Scientist: The target is a RusA family crossover junction endodeoxyribonuclease from Actinomycetes, with this sequence: MKFTVIGLPVSQGSKRHVGRGIMVESSKNLRPWRDSVTAEARIARDGQMDGALLVACDFYLPRPKGHYGTGRNQGVLKPTAPRHPAKKPDIDKLARAILDALSAAGVYGDDAQVVRLEATKHYVTEHEADPLDVPGVIVTVSQTRSTR

The starting binder is this nanobody: QVQLVESGGGLVQAGGSLRLSCAASGRTFIIKTVGWFRQAPGKEREIVGAILIWEGVTYYADSVRGRVTISRDYAQNTVYLQMNSLKPEDTAVYYCAARTRYGNLENTPEEEYAYWGQGTQVTVSS

Structure prediction before any mutation:
Amino acid sequence: MKFTVIGLPVSQGSKRHVGRGIMVESSKNLRPWRDSVTAEARIARDGQMDGALLVACDFYLPRPKGHYGTGRNQGVLKPTAPRHPAKKPDIDKLARAILDALSAAGVYGDDAQVVRLEATKHYVTEHEADPLDVPGVIVTVSQTRSTR
Amino acid sequence: QVQLVESGGGLVQAGGSLRLSCAASGRTFIIKTVGWFRQAPGKEREIVGAILIWEGVTYYADSVRGRVTISRDYAQNTVYLQMNSLKPEDTAVYYCAARTRYGNLENTPEEEYAYWGQGTQVTVSS
């Protein structure tokens, strides 16, 4: 199965104390993002998948404001802007949110079925022939080729 | 595939403030840039400012710099133009417009904006 979710990808964030030993999710945007992934996964699934699975995630992130010029160059990408998102959010935490959403959608019975996880972060590319030109994620869930 | 509707216009005294809204509907996820434009009677339409929706990068024309702020709803469906210290010269029909591509905010011609609202009247009395 393969599906796309449009929106700002949110990582499974760190917990924070709110007193009395209570821990809460520190990212207020995580639940809406995971709900969006779950909803798209439910639309895309054709029953629950059994056996060993591969999950591939291709994340597309917006560039931070600091990649763009100021004054006369507002909205112009700096020549020194990094090509790759080598900063937060952490790719493993982005992938964790996807795996949790797939479980909530009933794509698989147990995320222990996932024997291969492939995750990549990209910046959204302007005017390119990329699969996604807005923030989001492309998710692929497939059976492994273990039947050989 | 995108519809834009401006609201919040009206009559205001000089020195006053207004907040304009641009509500987007339809395939709003394709929007990369929202621009605010205005057209005074007998004049050509001019840019007021623009924002990259996902990145939050803003541009303001010199004629309004320091007096306006463009912001967005976190759900990405509404863009605001906050105007302060209004002058009679700010009297115009105000339009929001959407561009589906990234690019320089300052030098983007009007023709690059694919979707336009119908406009809202702002009248500043002396």

Numbering each chain sequentially, how does it sit?

Colleague: Mostly against target loops. From CDR1, Phe29 rests on the target's Ile6, in a strand, while Lys32 meets Val134 and forms a salt bridge with Asp133. From CDR2, Trp54 covers Gly7 and Pro135; Leu52, Glu55 and Val57 gather around Tyr68; and Tyr59 touches Gln74. From CDR3, Tyr102 lies against Val124 and Glu126, Asn104 against Val76, and Leu105 against Gly75. All structures and binding effects here are predicted rather than measured. Each variant is compared with the template, the best design so far.

Scientist: What does p.Arg99Glu do to the binder?

Colleague: It is predicted to diminish binding sharply. Arg99, in CDR3, has no stable target contact, yet the variant cannot be placed reliably. Reversing the charge might disturb the loop itself, but the contacts offer no explanation.

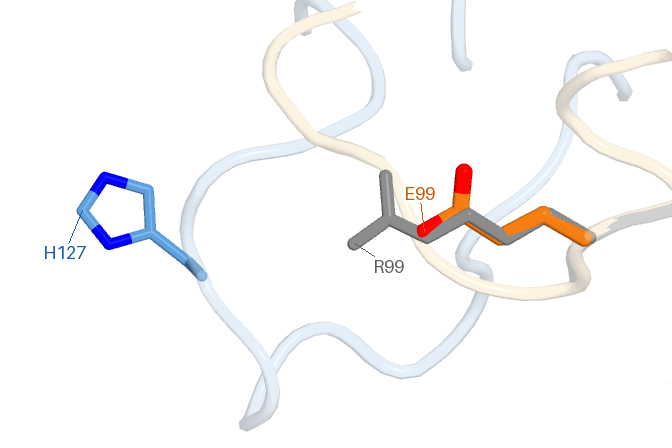
The p.Arg99Glu edit near the target's His127, with the old side chain gray, the new one orange and target residues blue. The close-ups each come from a single predicted structure, whose polar contacts are dashed; only those that persist from model to model count as bonds in the text.

Scientist: And p.Gly56Ala + p.Arg99His?

Colleague: That variant is less likely to bind, by the model. Alanine at 56 in CDR2 only grazes the target's Lys65, as glycine does, and His99 makes no lasting contact. Both replacements of Arg99 accompany a setback, suggesting an indirect role, though here the edits cannot be separated.

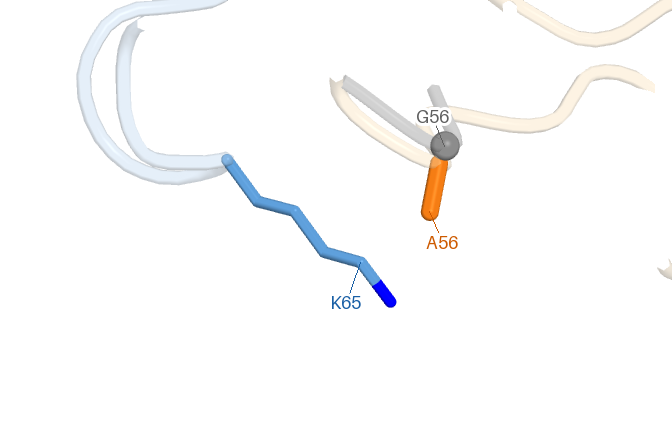
The p.Gly56Ala edit beside the target's Lys65.

Scientist: What about p.Glu112Asn?

Colleague: It is predicted to diminish binding. This removes a negative charge from CDR3, but neither residue engages the target steadily, so the contacts leave the loss unexplained.

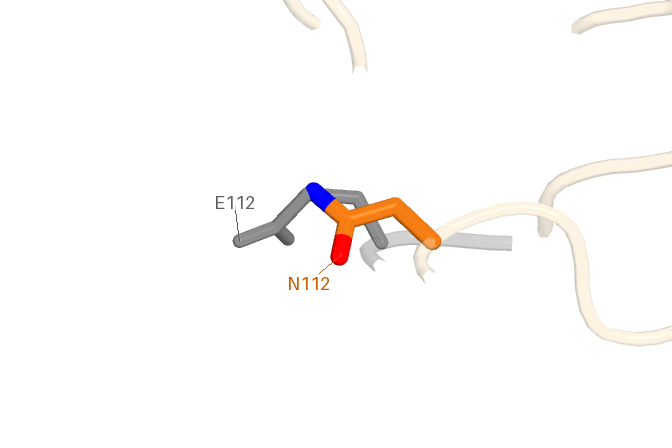
The p.Glu112Asn edit, with no target residue close enough to draw.

Scientist: How does p.Trp54Tyr + p.Tyr102Asn fare?

Colleague: Predicted binding is about the same. Tyr54 keeps the target's Pro135 and trades Gly7 for Val134. Asn102 still touches Glu126 but gives up Val124 and a backbone hydrogen bond to Glu126, while the binder's Lys32 gains a hydrogen bond to the Asp133 backbone. Gains and losses may cancel, and the template stays.

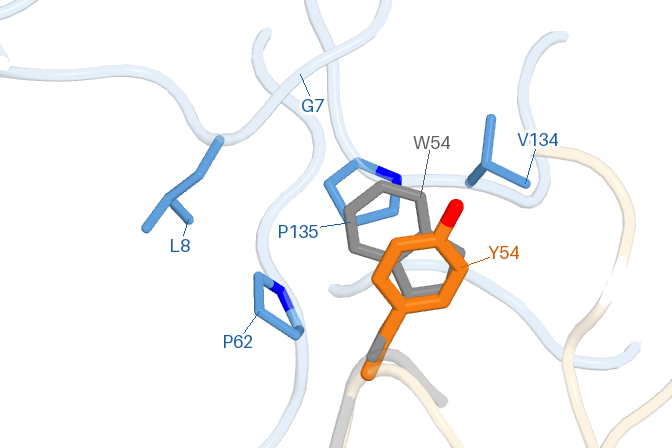
The p.Trp54Tyr edit among the target's Gly7, Leu8, Pro62, Val134 and Pro135.

Scientist: What happens with p.Thr58Pro?

Colleague: By the model, it is less likely to bind. Thr58, in CDR2, just brushes the target's Gln74, and with proline the binder's placement becomes uncertain. Proline restricts the backbone and lacks an amide hydrogen, which could unsettle this stretch.

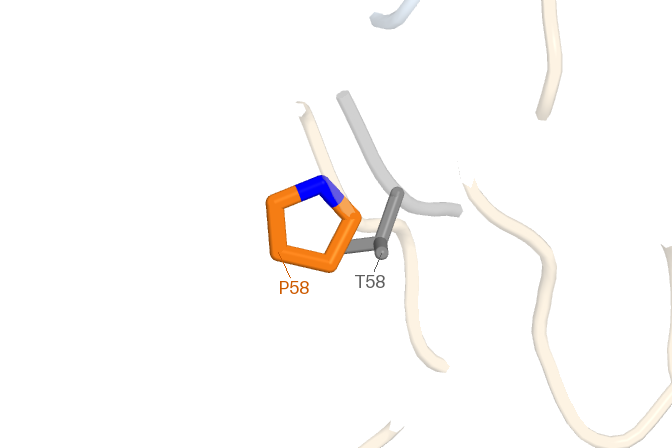
The p.Thr58Pro edit, with no target residue within drawing range.

Scientist: And p.Leu105Val, in CDR3?

Colleague: It leaves predicted binding essentially unchanged. Valine stays against the target's Gly75 and adds a hydrogen bond between their backbones, and the binder's Glu106 reaches Val76. However, Tyr102 loses its hold on Glu126. That looks like an even trade, and the template keeps leucine.

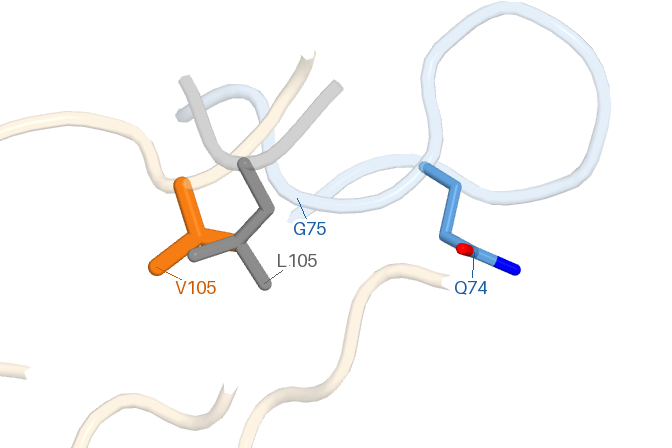
The p.Leu105Val edit beside the target's Gln74 and Gly75.

Scientist: What comes of p.Trp54Val + p.Arg101Gln?

Colleague: The pair is predicted to diminish binding greatly, and no dependable pose emerges. Valine probably cannot cover the target's Gly7 and Pro135 as a broad ring can. But Arg101 in CDR3, which skims Glu126, also loses its charge, so either edit could be responsible.

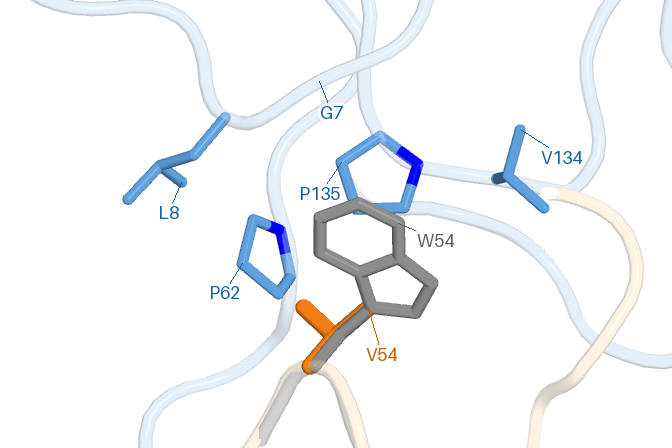
The p.Trp54Val edit, laid onto the earlier pose, among the target's Gly7, Leu8, Pro62, Val134 and Pro135.

Scientist: What about p.Leu52Met?

Colleague: This is predicted to boost binding. Leucine touches the target's Tyr68, while methionine touches both Tyr68 and Gly75, so its longer, flexible chain seems to fit that space better. Elsewhere, the binder's Glu106 settles against Arg72, and Tyr102 loses its backbone hydrogen bond to Glu126. This variant becomes the template.

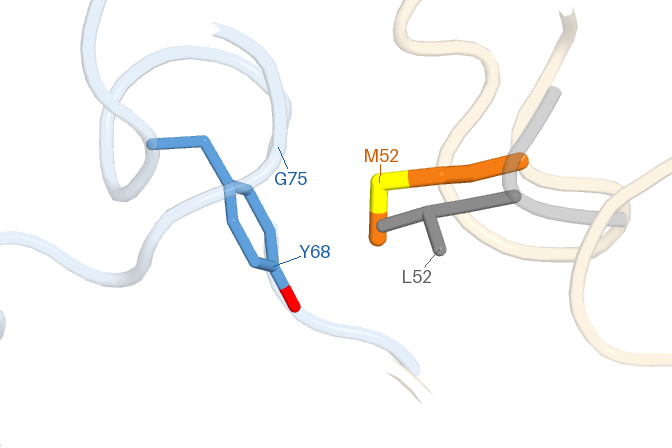
The p.Leu52Met edit beside the target's Tyr68 and Gly75.

Scientist: How does p.Val57Gln compare?

Colleague: It is far less likely to bind, by the model. Valine nestles against the target's Lys65, in a helix, and Tyr68. Glutamine leaves both, meeting Gln74 and hydrogen bonding to the backbones of Gly69 and Gly75. Those polar contacts apparently cannot replace compact, nonpolar packing, so valine stays.

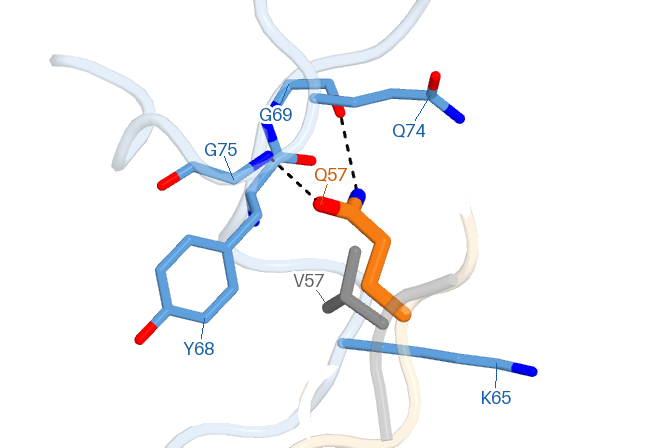
The p.Val57Gln edit amid the target's Lys65, Tyr68, Gly69, Gln74 and Gly75.

Scientist: And p.Glu106Arg?

Colleague: The model makes it more likely to bind. In CDR3, glutamate leans on the target's Arg72 and hydrogen bonds to its backbone, whereas arginine rests on Gly71. Its long chain may suit that loop, but losing a hydrogen bond and bringing positive charge near Arg72 is no obvious gain, so the reason is unclear. Arg106 joins the template.

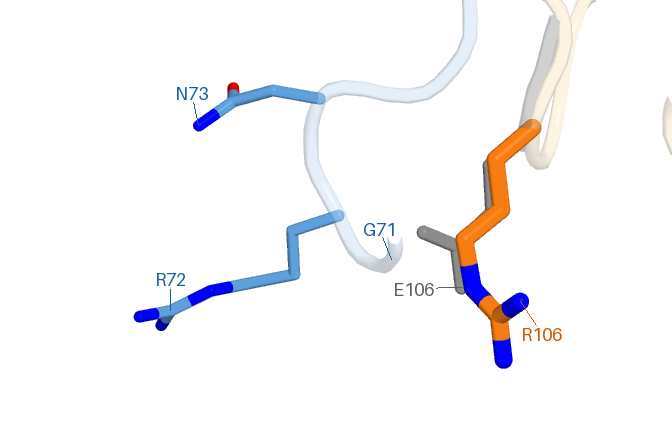
The p.Glu106Arg edit near the target's Gly71, Arg72 and Asn73.

Scientist: What does p.Tyr59Phe do?

Colleague: Predicted binding hardly moves. Either ring lies against the target's Gln74, suggesting that the hydroxyl contributes little. The template retains tyrosine.

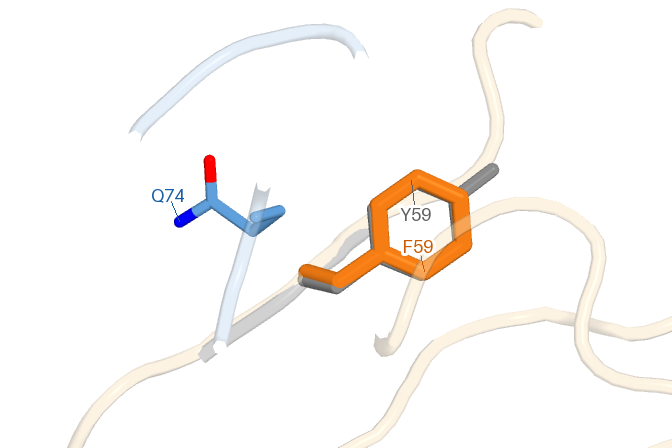
The p.Tyr59Phe edit beside the target's Gln74.

Scientist: And p.Tyr102Met?

Colleague: It is about as likely to bind as the template, by the model. Methionine loses the target's Val124 but stays on Glu126 and restores the backbone hydrogen bond to it. An aromatic ring seems dispensable here, though the edit is not kept.

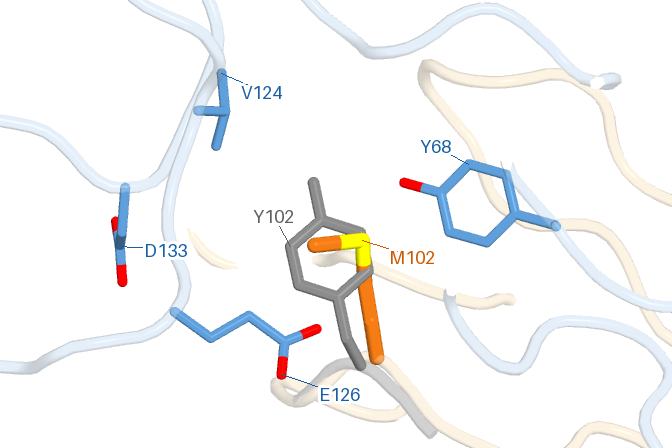
The p.Tyr102Met edit near the target's Tyr68, Val124, Glu126 and Asp133.

Scientist: What about p.Gly56Asp?

Colleague: There is no real change in predicted binding. Where glycine grazes the target's Lys65, aspartate presses against it and forms a salt bridge. The cost of taking those charges from water may offset their attraction. Glycine remains.

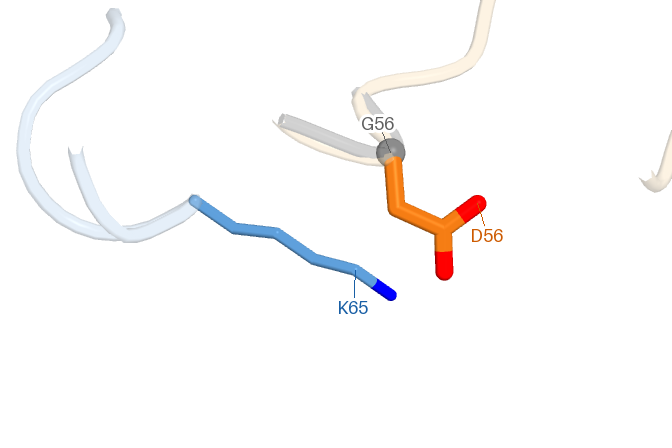
The p.Gly56Asp edit beside the target's Lys65, with the old binder laid onto the new pose.

Scientist: How does p.Phe29Tyr + p.Tyr102Lys turn out?

Colleague: Together they are predicted to boost binding, and both enter the template. Tyr29 rests on the target's Ile6, as phenylalanine does. Lys102 gives up Val124 but forms a salt bridge with Glu126, which neither asparagine nor methionine can offer. That charge pairing is a plausible cause, although no variant isolates either edit.

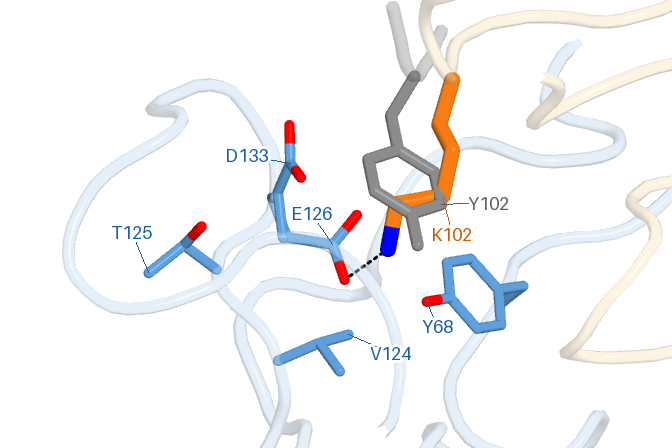
The p.Tyr102Lys edit near the target's Tyr68, Val124, Thr125, Glu126 and Asp133.

Scientist: And p.Met52Leu + p.Gly103Pro?

Colleague: That variant is much less likely to bind, by the model. Leu52 keeps the target's Tyr68 but loses Gly75. In CDR3, Gly103 lightly touches Gln74 and Gly75, while proline skims Gly75 and Glu126. The binder's Lys102 loses its salt bridge, Lys32 leaves Val134, and Thr58 loses a backbone hydrogen bond to Gln74. New contacts from Glu55 to Pro62, and from Tyr59 and Tyr60 to Gln74, apparently fail to compensate. Leucine already compares poorly with methionine, and proline may add strain.

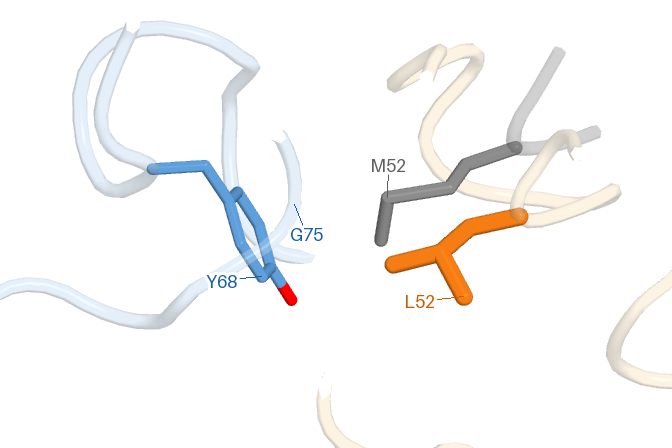
The p.Met52Leu edit beside the target's Tyr68 and Gly75.

Scientist: What about p.Tyr29Trp + p.Glu55Asp?

Colleague: They are predicted to diminish binding severely, leaving no trustworthy placement. Tryptophan may be too bulky against the target's Ile6, or aspartate too short to reach Tyr68 as glutamate does. The pair cannot tell us which, and neither is kept.

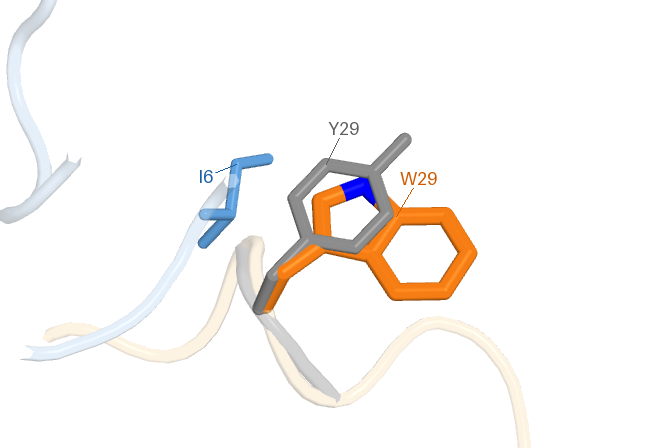
The p.Tyr29Trp edit, laid onto the earlier pose, beside the target's Ile6.

Scientist: Which design is best overall?

Colleague: The one carrying p.Phe29Tyr + p.Leu52Met + p.Tyr102Lys + p.Glu106Arg. By the model, it is far more likely to bind than the start, and its interface is confidently predicted. Its sequence is: QVQLVESGGGLVQAGGSLRLSCAASGRTYIIKTVGWFRQAPGKEREIVGAIMIWEGVTYYADSVRGRVTISRDYAQNTVYLQMNSLKPEDTAVYYCAARTRKGNLRNTPEEEYAYWGQGTQVTVSS

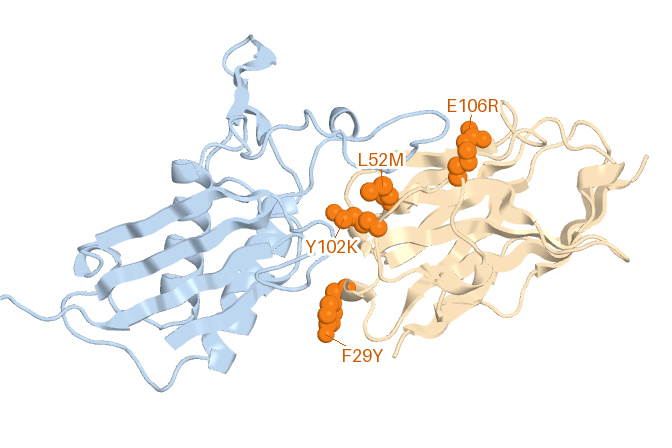
The whole final complex, with the target pale blue, the binder pale orange and side chains that differ from the start as orange spheres.

Scientist: So what does this target want from a binder?

Colleague: The predictions favor nonpolar packing around the target's Tyr68, with the binder's flexible Met52 also reaching Gly75, compact Val57 also meeting Lys65, and Glu55 alongside. They favor aromatic rings at binder position 29, against Ile6, and at 54, against Pro135. Lysines at 32 and 102 complement the target's acidic Asp133 and Glu126. The binder's Thr58, Asn104 and Leu105 hold the target loop from Arg72 to Val76, partly through backbone hydrogen bonds. Arginine is preferred to glutamate at 106, although it is not among the final design's main contacts.

The predictions argue against glutamine at binder position 57, proline at 58, and casually replacing Arg99 or Glu112, which seem to matter without steady target contact. Valine at 54, glutamine at 101, proline at 103, tryptophan at 29 and aspartate at 55 are suspect, but appear only in paired edits. And a new hydrogen bond or salt bridge does not by itself boost predicted binding, especially when it displaces existing packing.